# Fitting a nanobody to a helix-turn-helix regulator from Rothia

How could a small protein hold on to a surface that was greasy in some places and charged in others? Our target, a helix-turn-helix transcriptional regulator from Rothia, or possibly one domain of it, posed that problem. Its helices and flexible tail mixed leucines and tyrosines with glutamates and arginines, and covering a charged group without supplying a partner generally costs energy.

The target sequence: MPRKGTGKANRFSELLNEEIKVLMTRQSQTLVSMEEQTGISRNRLSKSVYNSESPLNTNELDQLCKALGAKPSEVVRRAERALQYESFALAAYRSDEPKGADEIFE

The starting binder, a nanobody: QVQLQESGGGLVQAGGSLRLSCAASGSTSSIIVMGWYRQAPGKEREFVAGITRSGITDYADSVKGRFTISRDNDTVYLQMNSLKPEDTAVYYCAALTRNPAVPGGLERYWGQGTQVTVSS

The two are predicted to dock like this:
């Protein structure tokens, strides 16, 4: 039987997708430029990295990390830390001048 | 860019209930926290309640036990029970997004507000 696609991203996969999106944003990478570097289609990148409609698979994660100059281990670690970040973000939401969002994610 | 649209405000008698909704659109995957602020006439805007994407909540002391925040995807609800005249205010939906292109890496968006009036 043909394999079914991966389905909608769970919370961890959303956080992983978001970390890749952060790296792309910092490097001013576009969906076009990432397609050129990785061979992953723009539609696939839009559905995973930008919209979290589906999770990245491990091959895609490896290819994106190579193109972005990032270690997959660091992307995973940052995704894992994002749960700690939710308490910080909630405190930041509550007050006008929370410090250190970038410090937490770095 | 995130757009927020509130609904559900109105006039209600003290002791009554009201449910506010806030629908987010645009770049919603970057939203980390959504929730509510309120501003009564002549007062500073104050935090009411917030909820993270994983469902962690926080409330102002003045509303704990009476208000419940919840979310369904990119829509956030505020169930307001046991309403008091002092809850009268314009209620603003607000979202906090992660945006590494701005200083501090966080950006806040506001709705236009919905009036809640609690009569005695």
């Amino acid at each position: 039987m043909p394999r079914k696609g991966t389905g909608k991203a769970n919370r961890f996969s959303e956080l992983l997708n978001e970390e890749i999106k952060v790296l792309m944003t910092r490097q001013s990478q576009t969906l076009v430029s990432m397609e050129e570097q990785t061979g992953i289609s723009r539609n696939r990148l839009s559905k995973s990295v930008y919209n979290s409609e589906s999770p990245l698979n491990t091959n895609e994660l490896d290819q994106l990390c190579k193109a972005l100059g990032a270690k997959p281990s660091e992307v995973v670690r940052r995704a894992e830390r994002a749960l700690q970040y939710e308490s910080f973000a909630l405190a930041a939401y509550r007050s006008d001048e929370p410090k250190g969002a970038d410090e937490i994610f770095e | 860019q995130v757009q927020l649209q509130e609904s559900g405000g109105g006039l209600v008698q003290a002791g009554g209930s009201l449910r506010l909704s806030c629908a987010a659109s645009g770049s919603t995957s970057s939203i980390i926290v959504m929730g509510w602020y309120r501003q009564a006439p002549g007062k500073e805007r104050e935090f009411v309640a917030g909820i993270t994407r994983s469902g962690i909540t926080d409330y102002a002391d003045s509303v704990k036990g009476r208000f419940t925040i919840s979310r369904d995807n990119d829509t956030v609800y505020l169930q307001m029970n046991s309403l008091k005249p002092e809850d009268t205010a314009v209620y603003y939906c607000a979202a906090l997004t992660r945006n590494p292109a701005v200083p501090g890496g966080l950006e806040r968006y506001w709705g236009q507000g919905t009036q809640v009036t609690v009569s005695s």

All structures and binding effects here were computed, and only experiments could confirm them. Numbering ran sequentially along each chain, without any antibody scheme. In each round, a replacement was made in the parent sequence, meaning the best design so far, and compared with it.

## Round 1: P100R

We began in the binder's third variable loop, CDR3, where Pro100 rested against the target's Thr25. With arginine there, the modelled interface was about as good as before, and the parent sequence stayed.

Arg100 found no steady partner, while nearby Arg98 lost its salt bridge to the target's Glu19, its packing on Val22 and a potentially repulsive approach to Arg26. Those changes may have roughly cancelled.

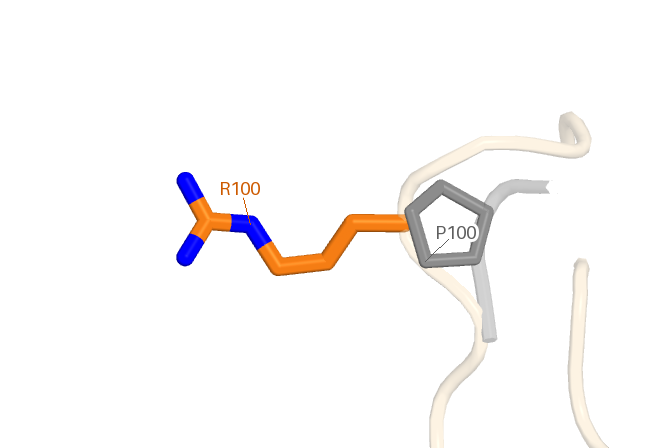
P100R, with the old binder overlaid on the new pose, the old side chain gray and the new one orange; target residues, blue in these close-ups, were too distant to draw here. The close-ups each come from a single predicted structure, whose polar contacts are dashed; some don't hold up in repeat predictions, and the text doesn't count them.

## Round 2: S54G

Ser54, in the binder's CDR2, hydrogen-bonded to the target's Glu86 through both side chain and backbone. The calculation was essentially indifferent to glycine, so the serine remained.

The backbone bond survived, but the pose shifted. The binder gained contacts with the target's Leu90, Asp96 and Pro98, while Arg53 left the target's Arg11 and Arg98 lost its bridge to Glu19. The hydroxyl seemed dispensable, although so much movement could have masked its contribution.

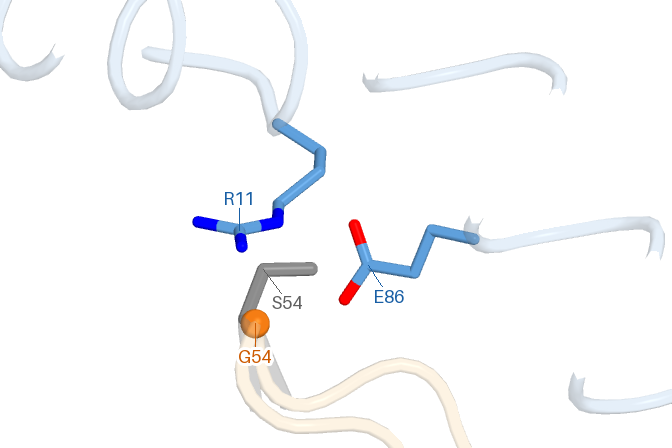
S54G beside the target's Arg11 and Glu86, with the old binder overlaid on the new pose.

## Round 3: G35F

Gly35, in CDR1, had only its backbone to offer, and this formed a hydrogen bond with the target's Tyr93. Phenylalanine was favored by the calculation, and G35F entered the parent sequence.

The new ring packed against the target's Leu90 and Tyr93. The pose shifted, and Tyr93 gave up its backbone bonds to binder positions 35 and 36, along with its packing against Val33 and Tyr37. Burying an aromatic ring on this hydrophobic patch probably more than repaid those losses.

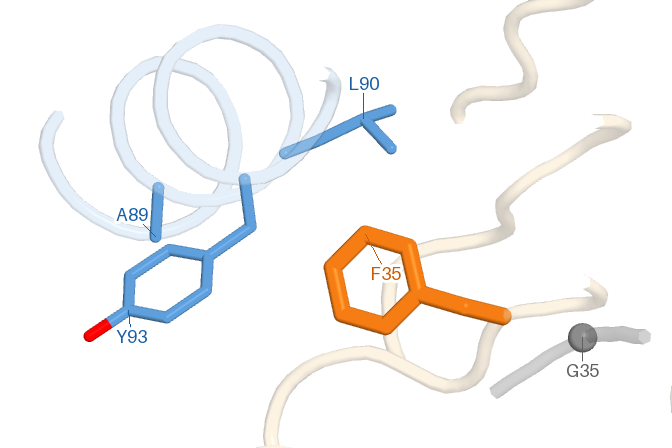
G35F with the target's Ala89, Leu90 and Tyr93.

## Round 4: P100R

In the shifted pose, the binder's Pro100 lay against the target's Glu18 and Val22. Arginine was tried again, and this time the modelled interface improved. The parent sequence now carried G35F+P100R.

Arg100 formed salt bridges with the target's Glu18 and Glu19, also packing against the latter. The same replacement had achieved nothing in round 1, so the repositioning that accompanied Phe35 had apparently brought this acidic pair within reach. The value of a side chain depended on the pose that presented it.

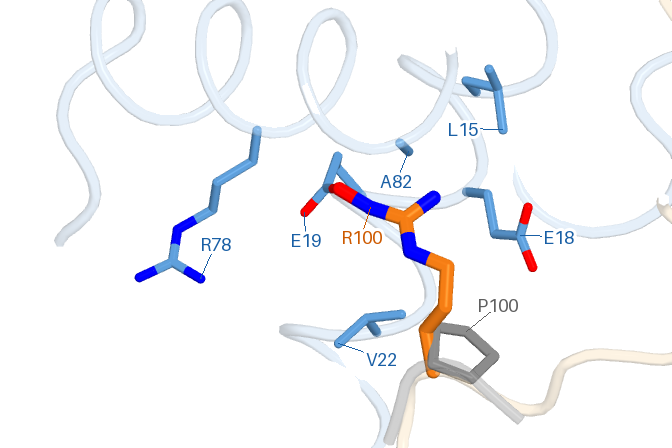
P100R among the target's Leu15, Glu18, Glu19, Val22, Arg78 and Ala82.

## Round 5: R53S

Arg53, in CDR2, pressed against the target's Arg11, placing positive charges close together. The replacement with serine was expected to enhance affinity and was kept, giving G35F+R53S+P100R.

Ser53 still touched Arg11, now without the like charge, and relief of that repulsion was the likeliest explanation. Elsewhere, the binder's Val33 gained packing on the target's Ala89, and Arg98 bonded to the backbone of Phe105 in the target's tail.

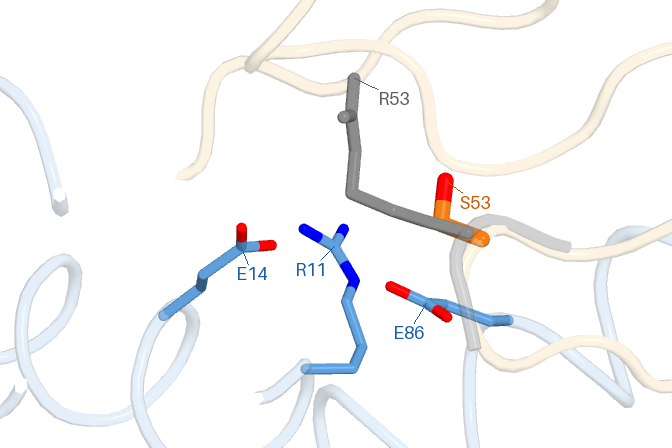
R53S near the target's Arg11, Glu14 and Glu86.

## Round 6: R108Q

The binder's Arg108, in CDR3, lay on the target's Tyr93 and hydrogen-bonded to the backbone of Asp96. For glutamine, the predicted effect was neutral, and the parent sequence was unchanged.

Gln108 kept the Tyr93 packing but not the hydrogen bond. The binder's Arg98 and Leu106 also let go of the target's Phe105 and Asp102, respectively. These tail contacts perhaps contributed little, and a positive charge at 108 did not appear essential.

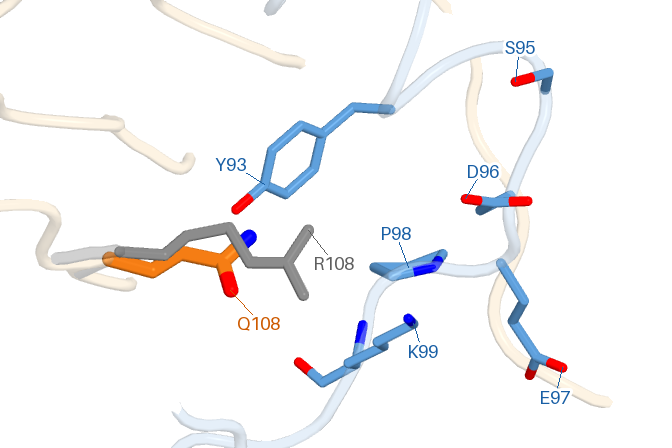
R108Q alongside the target's Tyr93 and residues Ser95 through Lys99.

## Round 7: R100K

By now the binder's Arg100 bridged the target's Glu18 and Glu19, packed on them and on Ala82, and hydrogen-bonded to the backbone of Leu15. When lysine took its place, the modelled interface deteriorated, so arginine stayed.

Lys100 retained only the Glu19 salt bridge, and the binder's Arg98 lost its bond to Phe105. Charge alone seemed insufficient. Arginine's broad, flat guanidinium group can donate hydrogen bonds in several directions, an arrangement that lysine's compact amine probably could not reproduce.

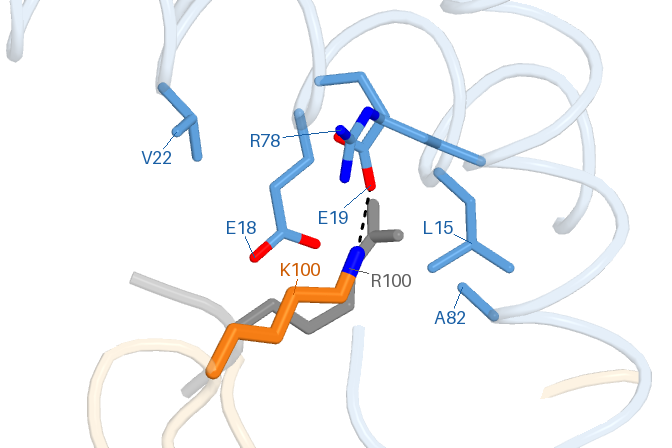
R100K with the target's Leu15, Glu18, Glu19 and Ala82.

## Round 8: L106Y

Leu106, another CDR3 residue, nestled against the target's Tyr85 and Asp102. Tyrosine was strongly disfavored by the calculation and was discarded.

Tyr106 still met Tyr85 but lost Asp102, and over in CDR2 the binder's Tyr59 lost its backbone bond to the target's Arg94. A rigid ring may have fitted poorly between helix and tail, though these contact changes hardly explained so large a penalty.

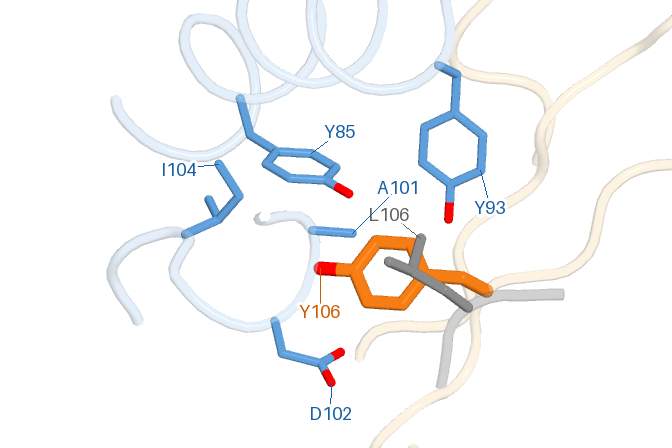
L106Y near the target's Tyr85, Tyr93, Ala101 and Asp102.

## Round 9: I32Y

In CDR1, Ile32 packed on the target's Tyr85 and Glu86. Putting tyrosine here was expected to reduce affinity substantially, and the parent sequence kept its isoleucine.

Tyr32 preserved those contacts and reached the target's Leu15 as well. The binder's Ser54 gained a backbone bond to Glu86, while Tyr59 lost its bond to Arg94. The contacts gave no clear reason for the drop, although the larger ring might have unsettled the fit. Touching more of the target was no guarantee of a better prediction.

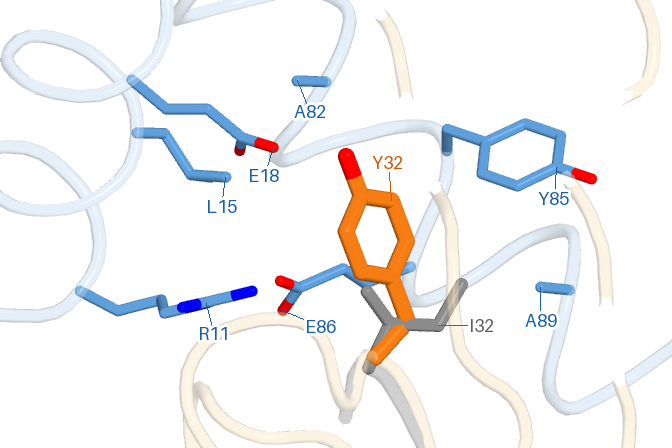
I32Y surrounded by target residues including Leu15, Tyr85, Glu86 and Ala89.

## Round 10: S54A

The binder's Ser54 now rested on the target's Arg11. Alanine left the modelled interface at much the same level and was not adopted.

Ala54 maintained that packing and added a backbone hydrogen bond to the target's Glu86. Together with glycine in round 2, this suggested that a small residue could serve here with or without a hydroxyl.

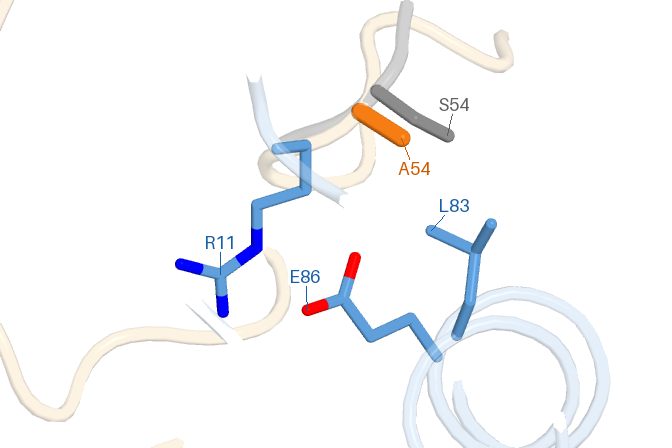
S54A beside the target's Arg11, Leu83 and Glu86.

## Round 11: R100N

Asparagine was next to replace the binder's Arg100, with its salt bridges to the target's Glu18 and Glu19 and its contacts with Leu15 and Ala82. The predicted effect was negative, and arginine was retained.

Asn100 only grazed the target's Glu18, Glu19, Val22 and Arg26, and the binder's Arg98 again lost its bond to Phe105. Although polar, asparagine presumably lacked both the reach and the charge to engage the glutamates.

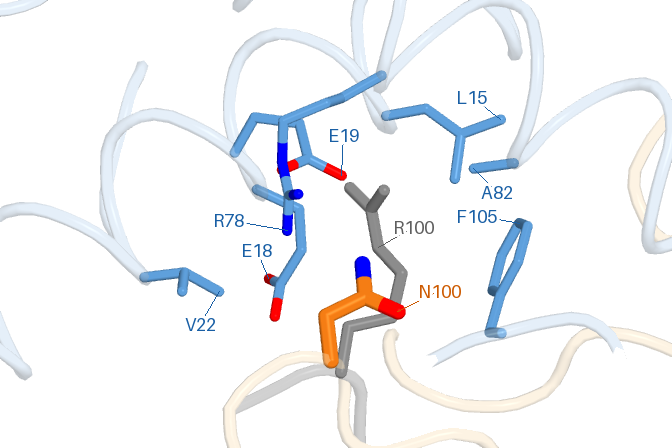
R100N with the target's Leu15, Glu18, Glu19 and Val22.

## Round 12: L106W

We returned to the binder's Leu106 and its packing on the target's Tyr85 and Asp102. With tryptophan, the modelled interface deteriorated, leaving the parent sequence in place.

Trp106 held on to Asp102 but exchanged Tyr85 for the target's Tyr93. Neither aromatic replacement had preserved leucine's combination of contacts. Since the larger tryptophan fared less badly than tyrosine, shape probably mattered beyond size alone.

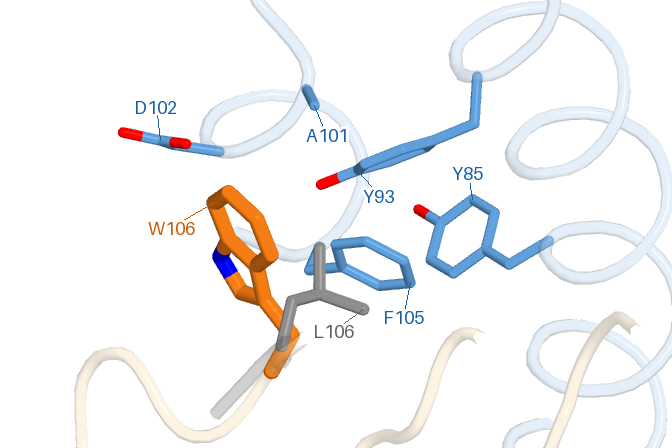
L106W among the target's Tyr85, Tyr93, Asp102 and Phe105.

## Round 13: Y59I

Tyr59, in CDR2, used its backbone to hydrogen-bond with the target's Arg94. Isoleucine was expected to leave affinity roughly unchanged, and it was not carried forward.

Ile59 made no lasting contact with the target. That bond therefore appeared expendable, which made its loss an unlikely explanation for the large penalties in rounds 8 and 9.

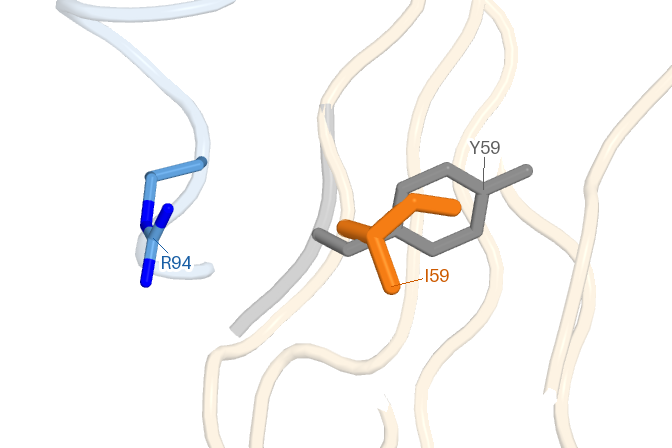
Y59I next to the target's Arg94.

## Round 14: S29G

Ser29, in CDR1, had originally bonded to the target's Lys21 and the backbone of Tyr50, but now merely brushed Arg11. The predicted effect of glycine was negligible, so the parent sequence stood.

Gly29 had no consistent target partner. This position had apparently moved to the margin of the interface, where there was little to lose.

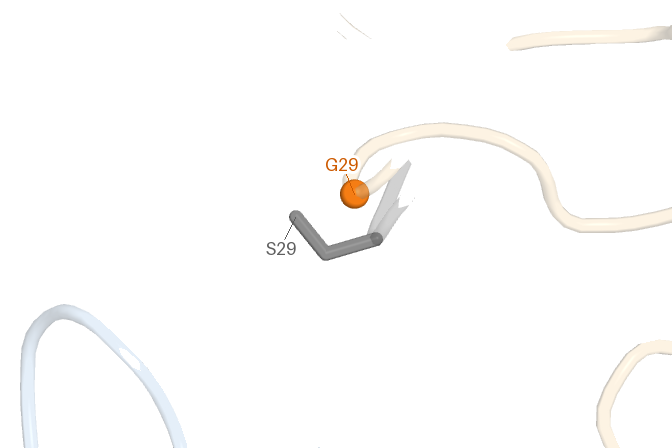
S29G, with no target residue near enough to be drawn.

## Round 15: S54Y

The binder's Ser54, still lying against the target's Arg11, was changed to tyrosine. The predicted effect was strongly negative, and the replacement was dropped.

Tyr54 packed on the target's Arg11 and Leu83, and neighboring Ser53 gained hydrogen bonds to Arg11 and Glu86. Farther away, however, the binder's Val33 lost Ala89, Arg98 lost Phe105 and Arg100 lost Leu15. Given that glycine and alanine had been tolerated, the bulky ring probably gained its local contacts by disturbing the wider fit.

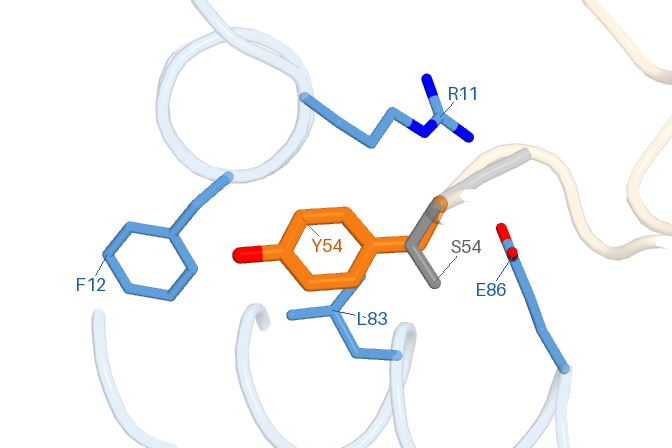
S54Y with the target's Arg11, Phe12, Leu83 and Glu86.

## Round 16: R100L

Leucine brought a purely hydrophobic side chain to binder position 100, where arginine engaged the target's Leu15, Glu18, Glu19 and Ala82. The calculation disfavored it, and Arg100 remained.

Leu100 packed on the target's Glu18, Lys21 and Val22 but could form no salt bridges. The binder's Arg98 lost contact with Tyr85 and Phe105, while Ser54 gained bonds to Glu86. As with proline, nonpolar packing seemed a poor substitute for arginine's polar network.

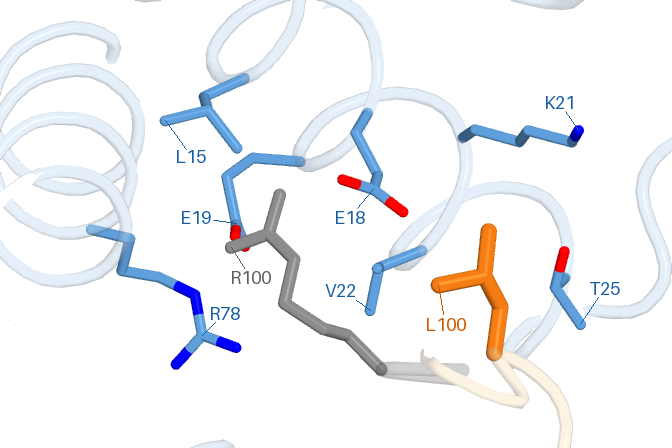
R100L near the target's Glu18, Glu19, Lys21 and Val22.

## Round 17: G50I

Gly50, in CDR2, made only glancing contact with the target's Leu90. Isoleucine was heavily disfavored by the calculation, and the parent sequence kept glycine.

The variant could not be placed on the target with confidence, so no new contacts could be assigned. A branched side chain may simply have had no room beside Leu90, but that remained a guess.

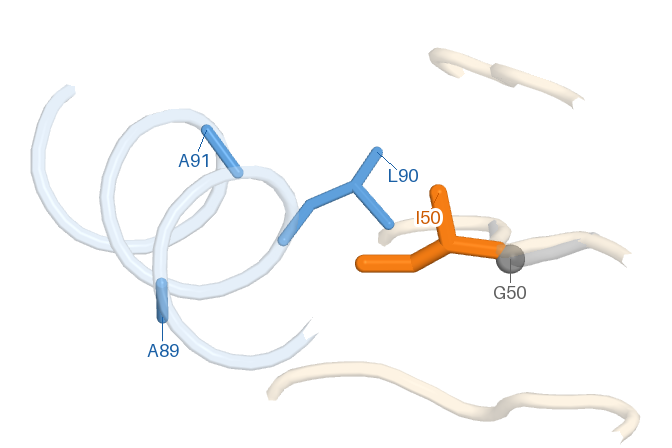
G50I overlaid on the earlier design's pose, with the target's Ala89, Leu90 and Ala91.

## What the predictions favored

The best design carried G35F+R53S+P100R. Its modelled interface was greatly improved over the start, although the predicted structure was only moderately confident.

Its sequence: QVQLQESGGGLVQAGGSLRLSCAASGSTSSIIVMFWYRQAPGKEREFVAGITSSGITDYADSVKGRFTISRDNDTVYLQMNSLKPEDTAVYYCAALTRNRAVPGGLERYWGQGTQVTVSS

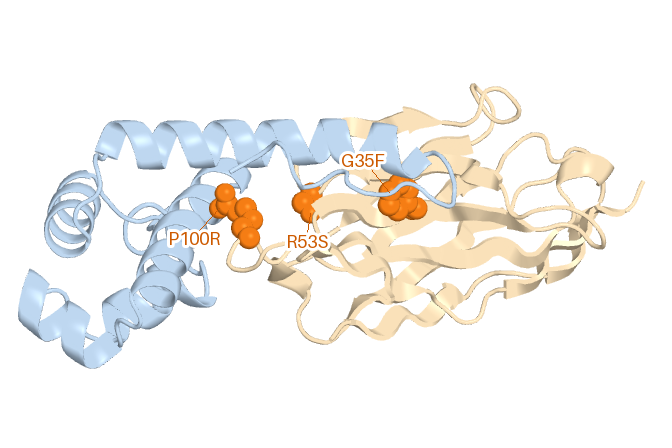
The whole final complex, with the target pale blue, the binder pale orange and the side chains that differed from the start as orange spheres.

The predictions favored a hydrophobic center along the target's helix from Tyr85 to Tyr93. The binder's aromatic Phe35 covered Leu90 and Tyr93, supported by aliphatic Ile32, Val33, Leu96 and Leu106. Around that center, they favored arginine at binder position 100 facing the target's Glu18 and Glu19, provided the pose put them within reach, and small uncharged residues at 53 and 54 facing Arg11. Salt bridges from the binder's Asp58 to Arg94 and Arg45 to Asp96 completed the model, though neither was tested directly.

Binder positions 29, 59 and 108 tolerated the replacements tried. The calculations argued against a positive charge at 53, against lysine, asparagine or leucine in place of Arg100, and against tyrosine at 32 or 54, aromatic rings at 106 and isoleucine at 50. Added bulk was favored only at position 35, on the hydrophobic patch, and at 100, where it carried a matching charge.